# Tuning a nanobody against N-(5'-phosphoribosyl)anthranilate isomerase

The target is N-(5'-phosphoribosyl)anthranilate isomerase from Chlorobium luteolum.

Target sequence: MTRIKICGITRMEDARAAALFGADALGFNFSPESPRCVTKDAARTMVCALPPFIEGVGVFVEQDPREIIEICRYCGLSVAQLHGSRYSEEETKLVLEGVRVLKVFRPETDFTPAAVLRFREATGVSAFLFDTYRPGMEGGTGEQMEGSLAERIFSGLPEGCYGVLAGGLNPGNVREAVQSLRPYALDTASGVEESPGIKSHEKMQAFVQAVRAAGER

Starting nanobody, numbered sequentially: QLQLVESGGGLVQAGGSLRLSCTASGFAYLMGWFRQGPGKEREFVASIYSDGVFTYYADSVKGRFTISRDNAKNTLYLQMNSLKSEDTAVYYCAATQYDSLYGVRGAESYDYWGKGTRVTVSS

Backbone model:
Amino acid sequence: MTRIKICGITRMEDARAAALFGADALGFNFSPESPRCVTKDAARTMVCALPPFIEGVGVFVEQDPREIIEICRYCGLSVAQLHGSRYSEEETKLVLEGVRVLKVFRPETDFTPAAVLRFREATGVSAFLFDTYRPGMEGGTGEQMEGSLAERIFSGLPEGCYGVLAGGLNPGNVREAVQSLRPYALDTASGVEESPGIKSHEKMQAFVQAVRAAGER
Amino acid sequence: QLQLVESGGGLVQAGGSLRLSCTASGFAYLMGWFRQGPGKEREFVASIYSDGVFTYYADSVKGRFTISRDNAKNTLYLQMNSLKSEDTAVYYCAATQYDSLYGVRGAESYDYWGKGTRVTVSS
Repeated sequence: MTRIKICGITRMEDARAAALFGADALGFNFSPESPRCVTKDAARTMVCALPPFIEGVGVFVEQDPREIIEICRYCGLSVAQLHGSRYSEEETKLVLEGVRVLKVFRPETDFTPAAVLRFREATGVSAFLFDTYRPGMEGGTGEQMEGSLAERIFSGLPEGCYGVLAGGLNPGNVREAVQSLRPYALDTASGVEESPGIKSHEKMQAFVQAVRAAGER
Repeated sequence: QLQLVESGGGLVQAGGSLRLSCTASGFAYLMGWFRQGPGKEREFVASIYSDGVFTYYADSVKGRFTISRDNAKNTLYLQMNSLKSEDTAVYYCAATQYDSLYGVRGAESYDYWGKGTRVTVSS
């Protein structure tokens, strides 16, 4: 069964609704240049109110490894999502000493699963998020990863690696993505929002329903 | 796919003003302006989310430039006041219909790009 991560949670009511609708993980963004940015205290309050078995994930763009570990400990976050090219392999290893890591890749046309294996061997990270937006090139013509690149990435993932499909996923396109790629998990943020940082409860519910329906046989 | 068309560029004296426009062929969740000066790398200028409220500016333009949008017309604006010679550049409209939490300042956060409009500020 494909797992569901809803990212960019900023309000308690959205956290509660996401959990109620069946999300497996919630993302909390700590970048001050995001409308989805939350304080450590707000994130801690929301995470502490979650029912068991729902993962709290911290999203980081600027913080150094020690700060990431401290934020995750304070908030009760079990995974650090490392966004952008900011984080070297050495920095990633430091983060991994204190918290599990979700490494973000932004695939270009020449991306191969060998890059995933190399990164895992260098760092020990086994969970990877693949962002599908690419303007004007391979796969960049839509809100989701193109079939041939996406198929190459997900079919070629090294044994013991977990792939999270991300990008412009929304209730209207996610069923096909699940059926064709059968990823370990899915990530959505703006695709279920009514405005930046504010979730649409209708869209979140429809997203989860579409994913669950795609898994049924 | 989303098409972006800039207009409003031209020649202006230092201290003057210009207003750039960018018409999109459809709705965009995040829109912004980037610029590339002679011999320089493309740099962030300003961005605005679909709610018209969350706005971000490069330090070099704060207080002089104002970004705004008219969602009914799918049009992005940049009001440029107190122009300086260092504002000379090709200005690019950028947009995405999806926001993957990468922040607003990096070109990689934007999926669609216009062809640019040239602004020349003479001393």

Every structure and binding outcome here comes from a computed prediction, not a measurement.

## Step 1: Can glutamate replace an aromatic ring?

The first swap is Y102E. The binder's Y102 rests against target H83, R106 and D131.

Result: The swap is predicted to be harmless, and the starting design remains the parent, the best so far. E102 hydrogen-bonds to target H83 and the G84 backbone, perhaps offsetting the lost ring contacts.

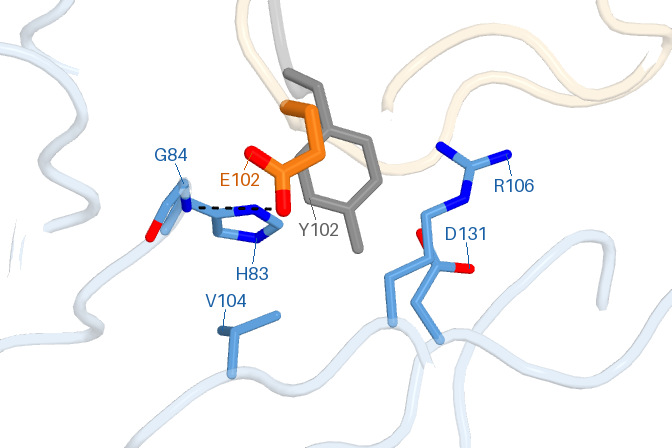
Y102E, with the old side chain gray, the new one orange, and target residues including H83, G84 and D131 blue. Dashes in these pictures mark polar contacts in a single prediction; the text follows the consensus of the predictions, so the two can differ.

## Step 2: What do two peripheral swaps do?

S50M and V104D change binder residues that graze target P196 and E33, respectively.

Result: The pair is predicted to be neutral, so the parent stays. M50 settles against P196 while D104 puts a like charge near E33, effects that may cancel.

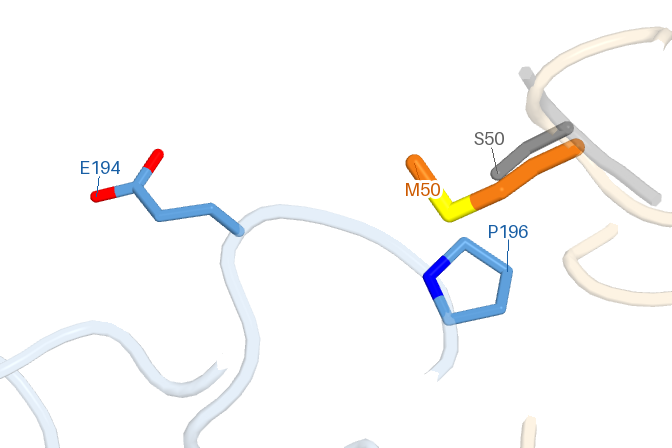
S50M beside target E194 and P196.

## Step 3: Does leucine suit position 97?

Q97L replaces a binder glutamine with no consistent target contact.

Result: Predicted to be slightly helpful, Q97L enters the parent. Leucine finds no steady partner either, so the contacts don't explain the gain.

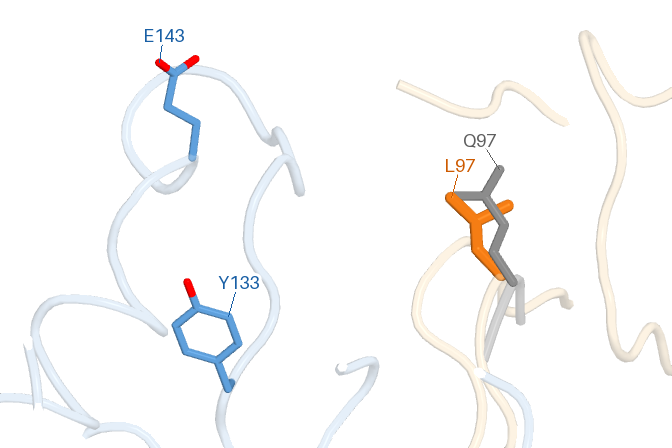
Q97L with target Y133 and E143.

## Step 4: What about histidine at 54 and alanine at 109?

F54H alters a ring lying against target P35, and S109A a serine that brushes target R106.

Result: Together they are predicted to be slightly helpful, and both carry forward. The contacts look unchanged, and neither swap can be credited alone.

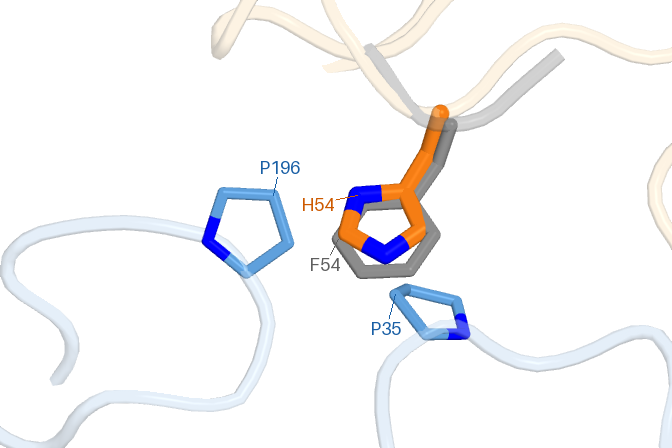
F54H beside target P35 and P196.

## Step 5: Does the ring at 54 matter?

H54F restores phenylalanine where the binder's histidine meets target P35.

Result: The reversal is predicted to be harmless, and the parent keeps H54. F54 reaches both target P35 and P196, but binder Y29 loses P196, possibly an even trade.

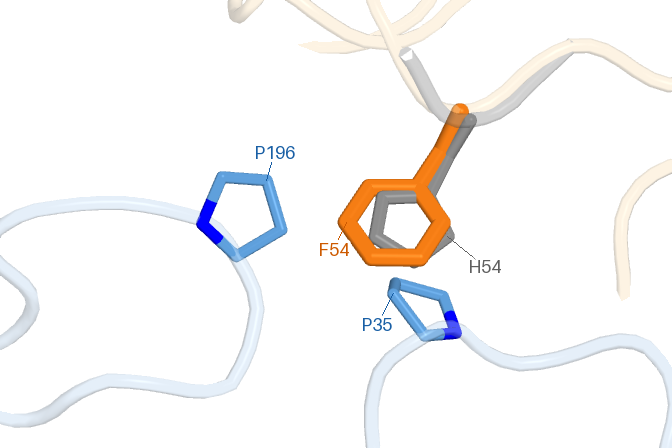
H54F beside target P35 and P196.

## Step 6: How does methionine at 101 combine with that swap?

H54F now comes with L101M. In the parent, H54 touches target P35 and L101 touches target H83.

Result: This combination is predicted to be harmful and is dropped. F54 again adds target P196, while M101 lies against target C7, N29, R36 and A189. Since H54F alone is neutral in this parent, methionine, or its pairing with F54, is the likely cause.

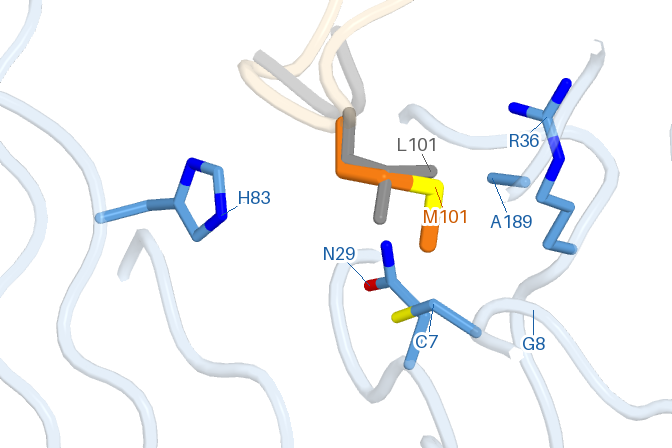
L101M among target C7, N29, R36, H83 and A189.

## Step 7: How does glutamine fare at 102?

Y102Q removes the binder ring that contacts target H83, V104, R106 and D131.

Result: Y102Q is predicted to be helpful and joins the parent. Q102 hydrogen-bonds to H83, and binder L97 and S100 gain contacts with target G136 and R106, respectively. Glutamate also bonds to H83 in step 1, so glutamine's advantage may be doing so without a negative charge near D131.

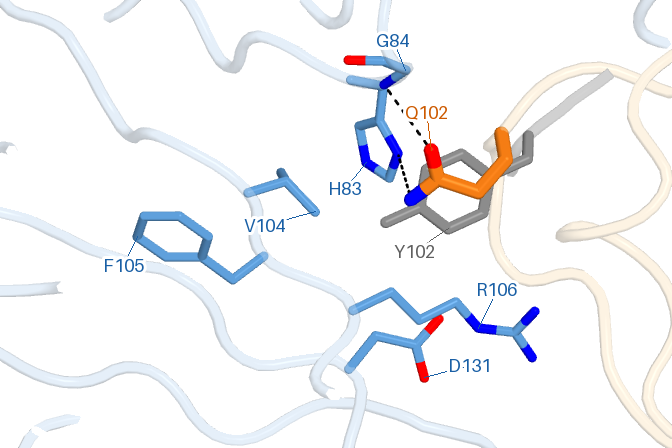
Y102Q with target H83, V104, R106 and D131.

## Step 8: Can position 97 take a charge?

L97E replaces a leucine that now leans on target G136.

Result: The charge is predicted to be harmless, and L97 stays. E97 has no lasting target contact, which suggests that touching G136 matters little.

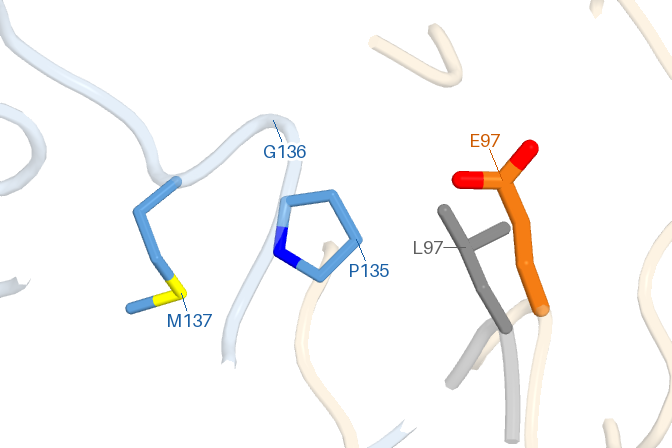
L97E near target P135, G136 and M137.

## Step 9: What does phenylalanine at 54 do in this parent?

H54F again changes the ring against target P35, now with binder Q102 present.

Result: Here the swap is predicted to be harmful, so H54 remains. F54 adds target P196 as before, but binder L97, Y98 and L101 lose contact with target G136, R134 and R36, respectively. The effect seems to depend on how that binder loop sits.

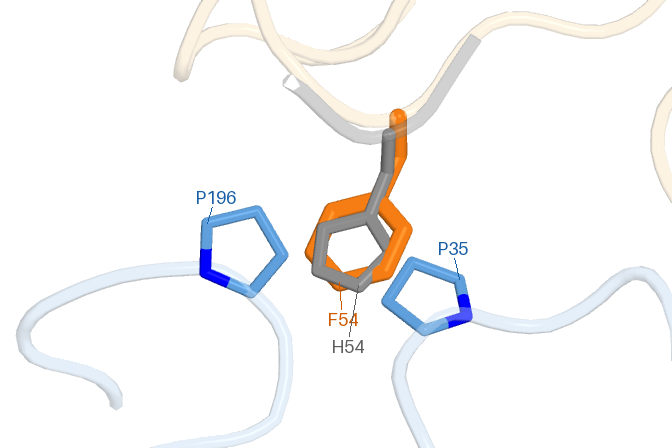
H54F with target P35 and P196.

## Step 10: Does asparagine suit position 109?

A109N enlarges a binder residue that only skims target R106.

Result: The swap is predicted to make no real difference, and the parent stands. N109 also just skims R106, probably too peripheral to matter.

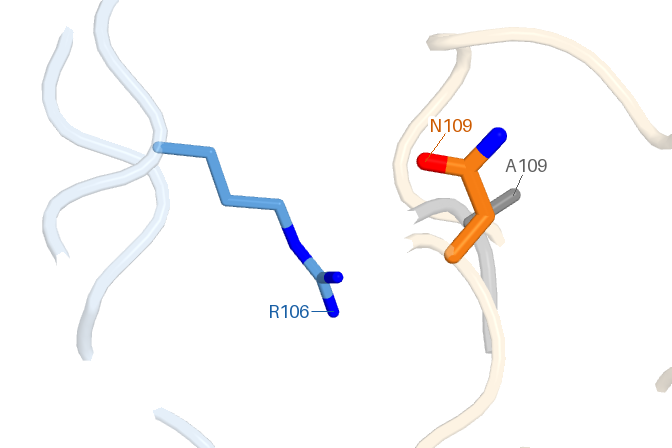
A109N near target R106.

## Step 11: What if one tyrosine goes and another returns?

Y29L comes with Q102Y. Binder Y29 hydrogen-bonds to target R36 and E193 and rests on S190 and P196, while binder Q102 bonds to target H83.

Result: Predicted to be harmful, the pair is set aside. L29 merely grazes S190, and Y102 regains its earlier packing plus a hydrogen bond to target D131. Losing Y29's bonds plausibly costs something, but step 7 is also undone, so the blame can't be divided.

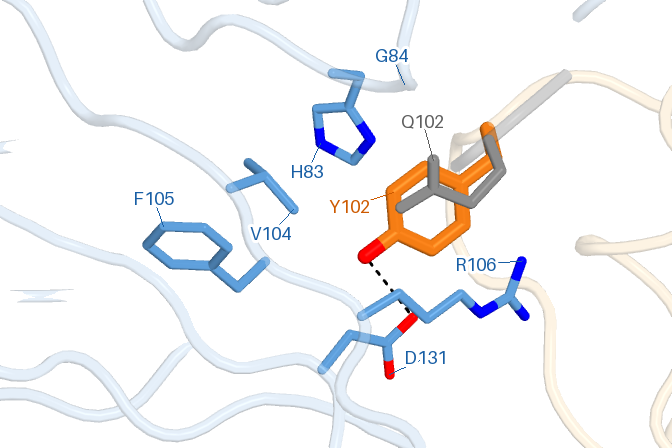
Q102Y with target H83, V104, R106 and D131.

## Step 12: Can glutamine stand in at 110?

Y110Q changes a binder tyrosine in faint contact with target R106.

Result: The change is predicted to be harmful, and Y110 is kept. Q110 has no steady target partner, and binder Y98 trades hydrogen bonds with target R106 and D131 for one with R134. Y110 may help hold the binding loop in shape.

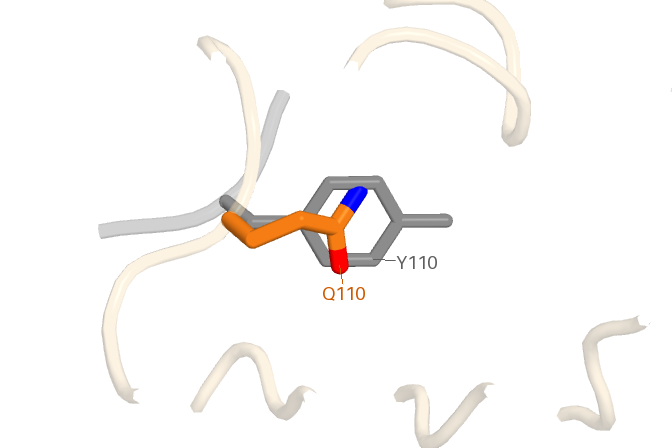
Y110Q, with no target residue close enough to draw.

## Step 13: What does an acid do at 101?

L101D replaces a leucine that sits against target R36 and H83, with a backbone hydrogen bond to the latter.

Result: Aspartate is predicted to be helpful, giving a new parent. D101 keeps the backbone bond, forms a salt bridge with R36 and hydrogen-bonds to target N29 and S34. A short carboxylate likely satisfies polar groups that leucine can only cover.

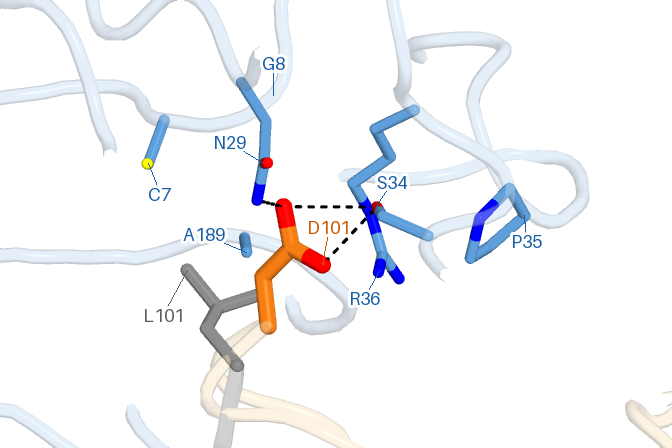
L101D among target N29, S34 and R36.

## Step 14: How does an aromatic ring compare there?

D101Y replaces the aspartate bonded to target N29, S34, R36 and H83.

Result: Tyrosine is predicted to be harmful, so D101 stays. Y101 presses against target C7 and H83, which apparently cannot repay the lost salt bridge and hydrogen bonds.

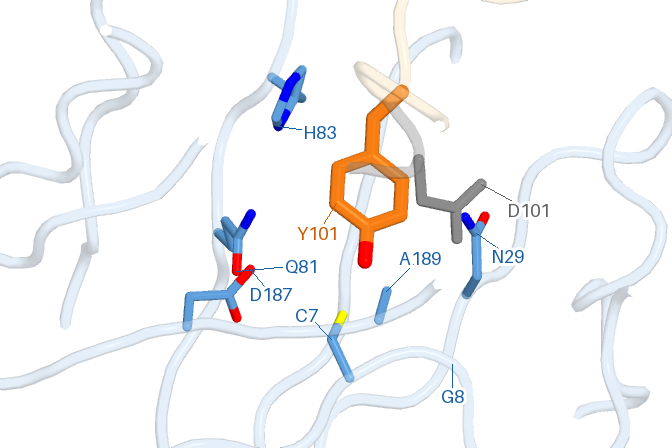
D101Y with target C7, N29 and H83.

## Step 15: What happens when two acids are swapped?

D101N neutralizes the binder residue paired with target R36. E108R reverses the charge of one that meets target R106 through packing and a backbone hydrogen bond.

Result: The two are predicted to be harmful together, and the parent holds. N101 still bonds to target N29 and H83 but loses S34 and R36, while R108 keeps only the backbone bond. The missing salt bridge, repulsion from R106, or both could be responsible.

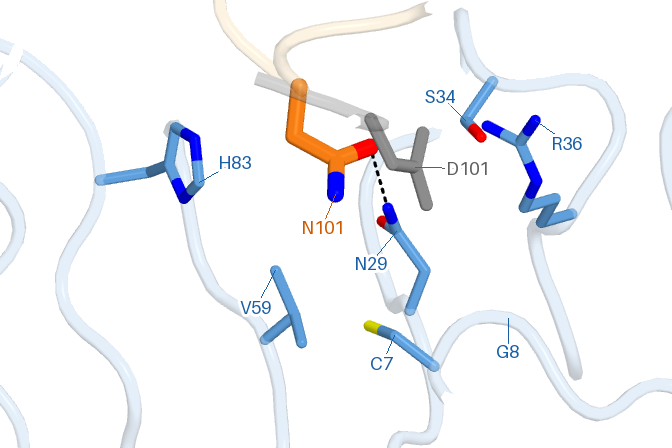
D101N with target N29, S34, R36 and H83.

## What this target wants

The best design comes from step 13 and carries F54H, Q97L, L101D, Y102Q and S109A. It is predicted to bind far better than the start, with moderate confidence in the modelled interface.

Final sequence: QLQLVESGGGLVQAGGSLRLSCTASGFAYLMGWFRQGPGKEREFVASIYSDGVHTYYADSVKGRFTISRDNAKNTLYLQMNSLKSEDTAVYYCAATLYDSDQGVRGAEAYDYWGKGTRVTVSS

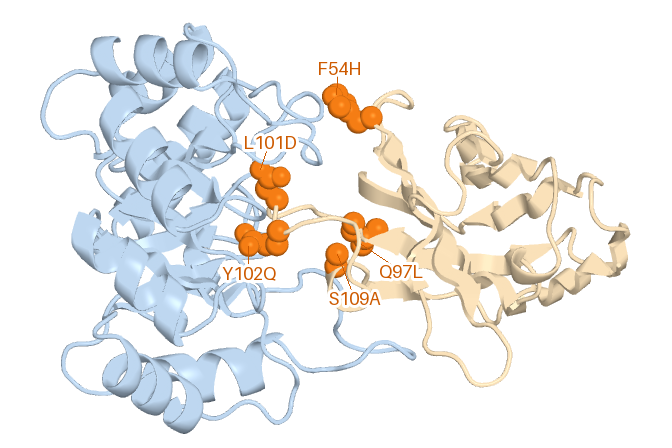
The final complex, with the target pale blue, the binder pale orange and the changed side chains as orange spheres.

The predictions favor compact polar side chains in the binder's long loop: aspartate at 101 for target N29, S34 and R36, and uncharged glutamine at 102 beside target H83 and D131. Binder D99 also pairs with R36 and S100 bonds to D131, though neither is varied here.

Around this core, the favored design keeps a tyrosine at 29 bonded to target E193, histidine at 54 against target P35, glutamate at 108 by target R106, and tyrosine at 110, possibly as support. Binder R105 and D111, also never swapped, form salt bridges with target E33 and R134. Positions 97 and 109 look tolerant.

The predictions argue against bulky or greasy residues at 101, tyrosine at 102, phenylalanine at 54 once Q102 is present, and glutamine at 110. They also disfavor neutralizing 101 while making 108 positive.